# Mutations in a helical minibinder against Vibrio RstB2

The starting design is a 79-residue minibinder that lays its first and third helices across strands and loops of the target, the RstB2 protein of Vibrio. All structures and binding outcomes described here come from computation, and none is measured.

Target sequence: MKYVLFGGFESADISSKNGKAYEMGHISVGVAPRSWSNATGSGKGYGYEAKKMDIVKSEALSKKMDNTPFPVLAEVSIEPHPEDPTQNVIVDFEVISSVFDVVQKAKSN

Starting binder sequence: SEDFDERVFELLKKMIAKYGDKILEAGKNIDEPSAREEILKIIRDFVREEASDESEEEIEELIPFMMMVLLSALSNLFH

Here is the predicted structure of the unmutated complex.
């Protein structure tokens, strides 16, 4: 699925609850406003939202994010979370385009 | 939403190809209200020119999205 990605965040900490190390992160994804209409009603979307989508942190994904000239248009790979399959997570993305081509020529394709 | 994000980027790339020098010059001072107003004017003028066959509602949806993406890109470029 193709999305605008604005940036990412990742962290590592130790749970005060059980003393275990844990890692978390997200990528901020652009969500288009939705408007709809049918025979009985309608809905109207307003504005633009940046939605945080969780990631499963990996060294490969962290390195890719570090080298990505956000904001970008990217093909995003989404899978159920391995520990909570009711949640979807971003596992990978492939940059399609960036806003400024001259700056973007130094990034990986 | 997938088509919308792609449409926004298509319009942004075309706009930068046409008005890139003005956009970059304004972007150096992007925290100033006058620079942001100039950017918004460029976006509005371009979208009305390029997407003249789209409804006014569609145009009004595109403009704030393009503004947010472009401001983010300018901030990252100059900071």
């Amino acid at each position: 699925m193709k999305y605008v990605l604005f940036g990412g965040f990742e962290s590592a900490d130790i749970s005060s609850k059980n003393g275990k190390a844990y890692e978390m992160g997200h990528i901020s994804v652009g969500v288009a406003p939705r408007s709809w209409s049918n025979a009985t009603g309608s809905g109207k979307g307003y504005g633009y939202e940046a939605k945080k989508m969780d990631i499963v942190k990996s060294e490969a994904l962290s390195k890719k994010m570090d080298n990505t000239p956000f904001p970008v248009l990217a093909e995003v790979s989404i899978e159920p979370h391995p520990e909570d399959p009711t949640q979807n997570v971003i596992v990978d993305f492939e940059v399609i385009s960036s806003v400024f081509d001259v700056v973007q020529k130094a990034k990986s394709n | 939403s997938e088509d919308f994000d792609e449409r926004v980027f298509e319009l942004l790339k075309k706009m930068i190809a046409k008005y890139g020098d003005k956009i970059l010059e304004a972007g150096k001072n992007i925290d100033e209200p006058s620079a942001r107003e100039e950017i918004l004017k460029i976006i509005r003028d371009f979208v009305r020119e390029e997407a003249s066959d789209e409804s006014e509602e569609e145009i009004e949806e595109l403009i704030p999205f393009m503004m947010m993406v472009l401001l983010s890109a300018l901030s990252n470029l100059f900071h």

On binder helix 1, Phe9 sits among target Val4, Val72, Leu73 and Ser97 to Val99. To either side, binder Glu6 and Lys13 form salt bridges with target Lys2 and Asp101, respectively. Helix 3 covers target Val4, Phe6, Tyr48 and Pro71, and both helices surround target Phe100 with nonpolar side chains. Each variant is built on the template, the best design so far.

## Phe65 to Leu

Phe65 to Leu makes for a worse predicted binder. On helix 3, the phenyl ring reaches target Val4 and Tyr48, whereas leucine keeps only Tyr48. Reduced nonpolar coverage may be the cost in this template, despite a new hydrogen bond from binder Asp5 to target Tyr48.

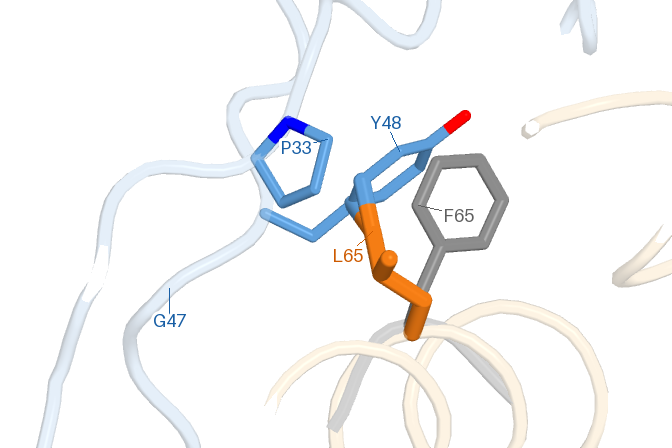
Binder Phe65 to Leu, with the old side chain in gray, the new in orange, and target Pro33, Gly47 and Tyr48 in blue. In every panel, a dashed line is a polar contact in that particular model; the text goes by what most predictions agree on, which may be fewer bonds.

## Glu61 to Gln

Between the template and the Glu61 to Gln variant, the predictions favor neither. This helix 3 glutamate has no stable partner, and the neutral amide only grazes target Ala32, Pro33, Gly45 and Gly47. The template stays.

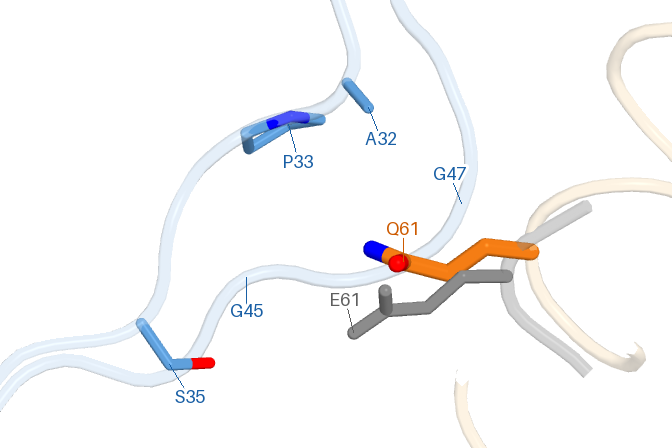
Binder Glu61 to Gln, with target Ala32, Pro33, Gly45 and Gly47.

## Ile16 to Phe, Met68 to Ile and Val69 to Trp

With Ile16 to Phe, Met68 to Ile and Val69 to Trp, the modelled grip is far looser. In the template, Ile16 meets target Val99 and Phe100, while Met68 and Val69 share target Phe6. The variant cannot be placed reliably. Tryptophan may crowd a site suited to smaller residues, but its effect is not isolated.

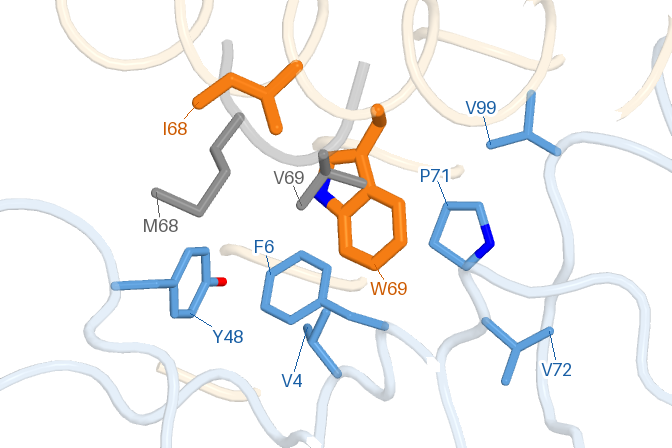
Binder Val69 to Trp and Met68 to Ile, with target Val4, Phe6 and Pro71.

## Ser1 to Met, Glu2 to Trp and Ala73 to Asp

Ser1 to Met, Glu2 to Trp and Ala73 to Asp seem to diminish predicted affinity greatly. The first two alter the binder's opening loop, while Ala73 lies against target Pro71, Val99 and Phe100. Burying a charge there is a plausible cause, although the variant's binding mode is uncertain.

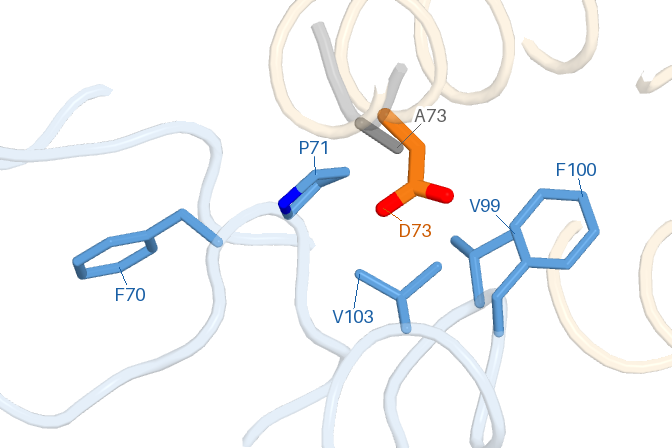
Binder Ala73 to Asp, with target Pro71, Val99 and Phe100.

## Glu6 to Lys, Phe65 to Tyr and Met68 to Lys

Glu6 to Lys, Phe65 to Tyr and Met68 to Lys yield a worse computed binder. No dependable arrangement emerges. The template's contacts suggest that the salt bridge to target Lys2 becomes a repulsion, and that polar groups arrive beside nonpolar target Val4 and Phe6.

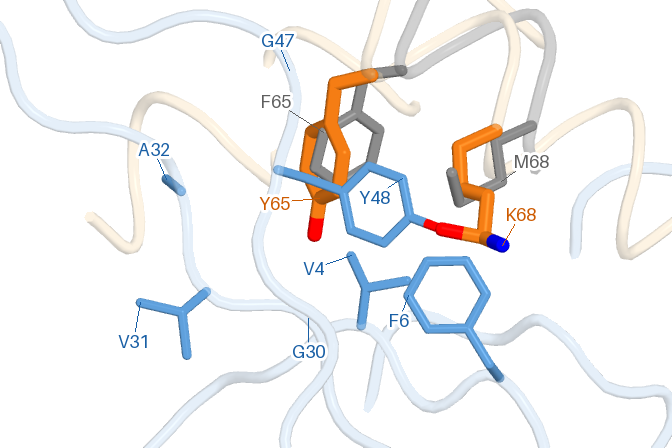
Binder Phe65 to Tyr and Met68 to Lys, with target Val4, Phe6 and Tyr48.

## Asp5 to Pro, Leu24 to Met and Phe65 to Leu

Of the template and the variant carrying Asp5 to Pro, Leu24 to Met and Phe65 to Leu, the better predicted binder is the variant. Proline, early in helix 1, gives up aspartate's hydrogen bond to the target Val4 backbone. Binder Met24 keeps target Phe100, Leu65 again holds only target Tyr48, and binder Met68 gains target Glu49.

These contacts do not readily explain the gain. Since Leu65 alone is unfavorable, the other mutations or the combination presumably account for it. All three enter the template.

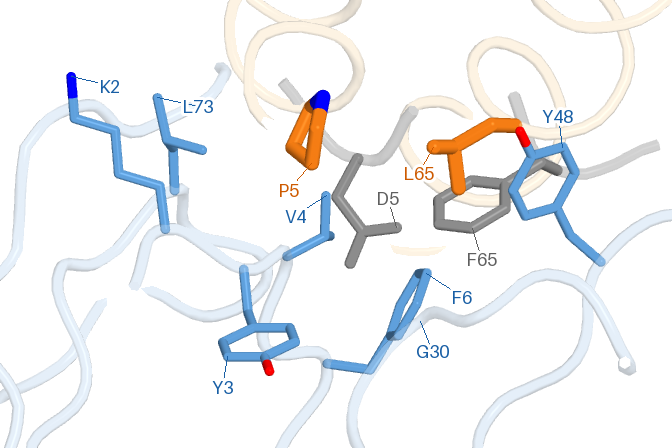
Binder Asp5 to Pro and Phe65 to Leu, with target Lys2, Val4 and Tyr48.

## Phe9 to Met

The Phe9 to Met variant's grip is expected to be looser. Methionine retains target Leu73 and Val99 but loses Val4, Val72, Ser97 and Ser98. The slimmer chain probably fills this site less completely, with nothing here to compensate.

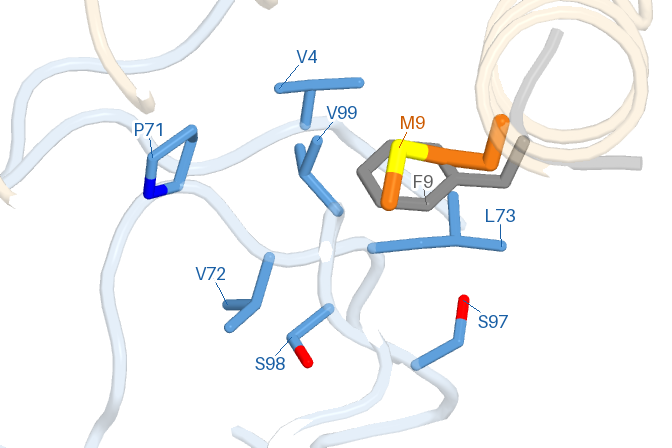
Binder Phe9 to Met, with target Val4, Val72, Leu73 and Val99.

## Phe4 to Trp, Met68 to Val and Ser72 to Trp

Phe4 to Trp, Met68 to Val and Ser72 to Trp appear to lower computed affinity. On helix 1, position 4 adds target Val4 to its Tyr48 contact. The shorter Val68 loses target Glu49, and Trp72 meets the same target Phe6 and Pro71 as serine. Added bulk brings no net benefit, though no single mutation can be blamed.

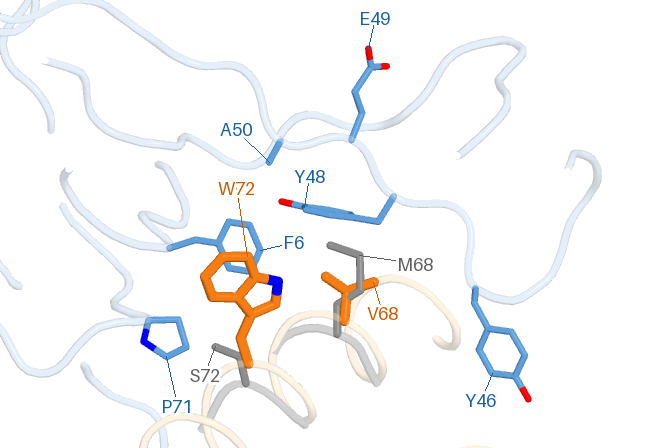
Binder Met68 to Val and Ser72 to Trp, with target Phe6, Glu49 and Pro71.

## Phe4 to His, Phe9 to Tyr and Ala73 to Leu

Phe4 to His, Phe9 to Tyr and Ala73 to Leu leave predicted binding about unchanged. Histidine hydrogen-bonds to target Tyr48, and tyrosine keeps the ring's contacts while bonding to the backbone of target Pro71 and Val72. Leucine trades target Phe100 for Val103, and binder Lys13 loses its links to target Ser98 and Asp101. Gains and losses may cancel, and the template stays.

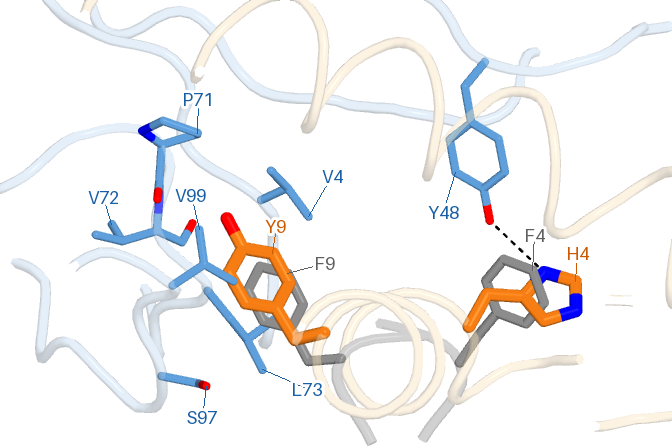
Binder Phe9 to Tyr and Phe4 to His, with target Tyr48, Pro71 and Val72.

## Ser72 to Thr

Of the template and the Ser72 to Thr variant, neither is modelled as clearly better. Both side chains rest against target Phe6 and Pro71, so the extra methyl finds no new partner. Serine remains.

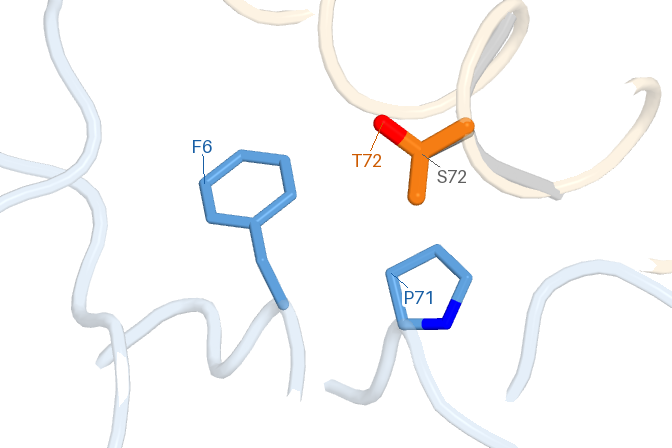
Binder Ser72 to Thr, with target Phe6 and Pro71.

## Phe4 to Ile

The Phe4 to Ile variant's predicted grip is tighter. Isoleucine keeps the contact with target Tyr48, and binder Leu65 now reaches target Val4. A compact aliphatic side chain may let the helices settle more favorably. Ile4 is carried forward.

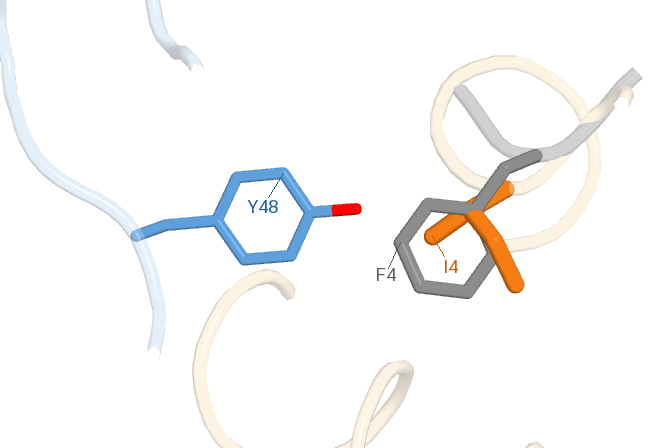
Binder Phe4 to Ile, with target Tyr48.

## Phe9 to Met, Pro64 to Ser and Val69 to Thr

Phe9 to Met, Pro64 to Ser and Val69 to Thr seem to enhance modelled affinity. On helix 3, where proline has no lasting contact, serine lies against target Gly47 and hydrogen-bonds to the target Tyr48 backbone. Threonine keeps target Val4 and Pro71 but releases Phe6, and methionine again reaches only target Leu73 and Val99.

Because Met9 alone is unfavorable in an earlier template, the new hydrogen bond is an attractive explanation, but no variant isolates it. All three mutations join the template.

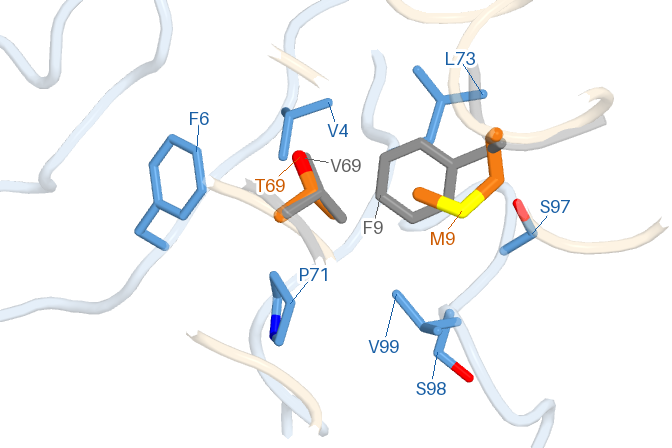
Binder Phe9 to Met and Val69 to Thr, with target Val4, Pro71, Leu73 and Val99.

## Pro5 to Trp, Met68 to Phe and Asn76 to Tyr

Pro5 to Trp, Met68 to Phe and Asn76 to Tyr make for a far worse predicted binder. Tryptophan exchanges target Lys2 and Tyr3 for Val4, Phe6, Gly30 and Tyr48, but phenylalanine keeps only target Phe6. Tyrosine forfeits the hydrogen bond to the target Phe70 backbone, and binder Ser64 loses its bond to target Tyr48. The large rings may displace helix 3.

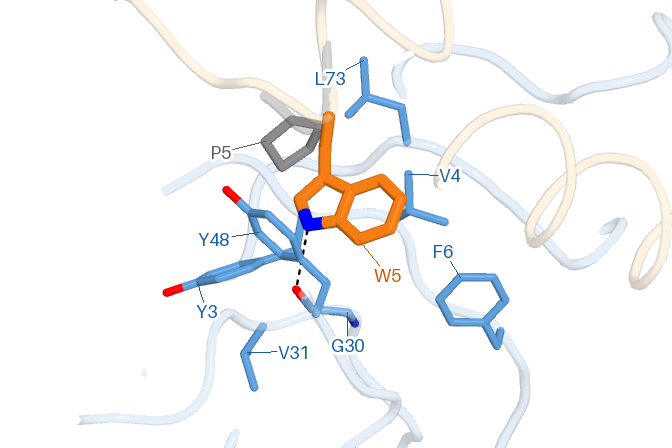
Binder Pro5 to Trp, with target Val4, Phe6, Gly30 and Tyr48.

## Asp45 to Glu

Between the template and the Asp45 to Glu variant, computed binding is about equal. Neither side chain engages the target from helix 2, and aspartate stays.

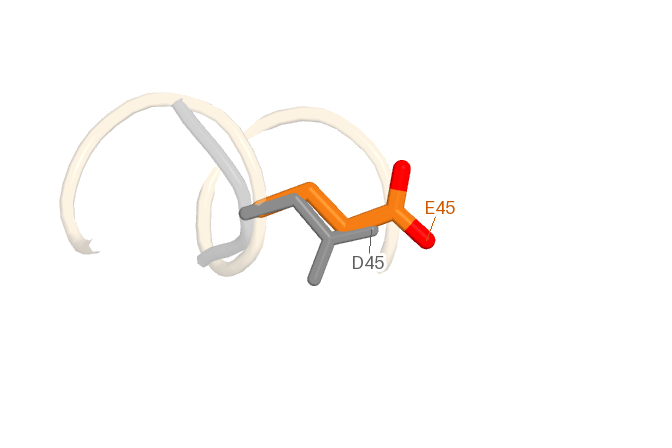
Binder Asp45 to Glu, with no target residue close enough to draw.

## Ser72 to Thr in the current template

With Ser72 to Thr, the expected grip is again no tighter or looser. Threonine now contacts target Pro71 without Phe6, while small contacts shift elsewhere. The mutation is not retained.

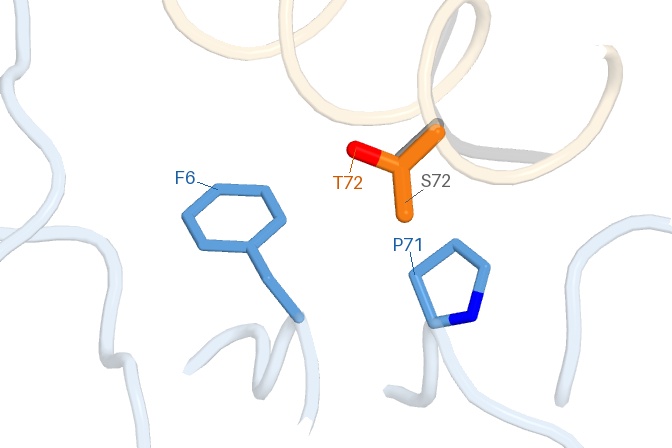
Binder Ser72 to Thr, beside target Phe6 and Pro71.

## Lys13 to Glu, Thr69 to Ala and Ala73 to Ser

Lys13 to Glu, Thr69 to Ala and Ala73 to Ser seem to leave predicted affinity intact. Position 13 loses its bonds to target Ser98 and Asp101 and meets Val102 instead. Binder positions 69 and 73 shift to target Val99 and Val103, respectively, and Met24 moves to target Ala106 and Lys107. These replacements may offset the losses. The template stands.

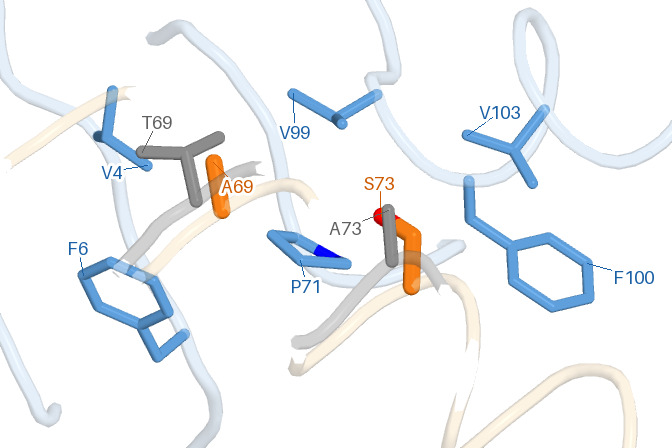
Binder Ala73 to Ser and Thr69 to Ala, with target Pro71, Val99, Phe100 and Val103.

## The final design

The best design carries Ile4, Pro5, Met9, Met24, Ser64, Leu65 and Thr69. It is predicted to bind far better than the start, with a confidently modelled interface.

Final binder sequence: SEDIPERVMELLKKMIAKYGDKIMEAGKNIDEPSAREEILKIIRDFVREEASDESEEEIEELISLMMMTLLSALSNLFH

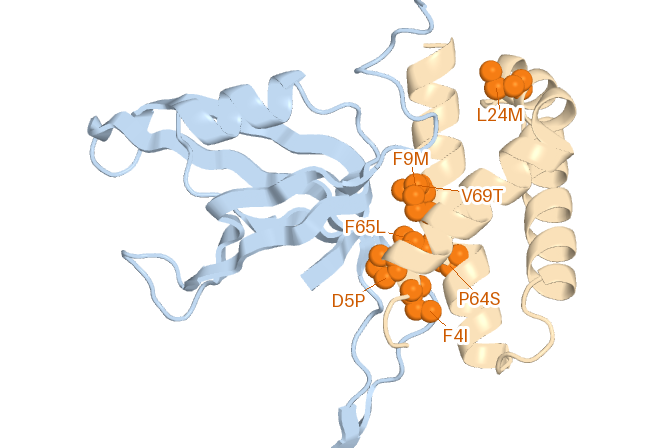
The final complex, with the target in pale blue, the binder in pale orange and mutated side chains as orange spheres.

The predictions favor moderately sized nonpolar side chains over the target's hydrophobic surface. Binder Ile4, Leu65 and Met68 together cover target Val4, Phe6 and Tyr48, while binder Ile16, Met24, Ala73 and Leu77 surround target Phe100. Position 9 suits a hydrophobic residue against target Leu73 and Val99, with phenylalanine preferred to methionine in the only direct comparison.

Small residues suit binder positions 69, 72 and 73 around target Pro71. Polar Ser64 and Asn76 tie helix 3 to the target backbone, and binder Glu6 pairs with target Lys2, whereas the salt bridge from binder Lys13 appears replaceable. The predictions disfavor combinations that put tryptophan at binder position 5, 69 or 72, aspartate at 73 or lysine at 6, or that replace Met68, although none of these mutations is tested alone.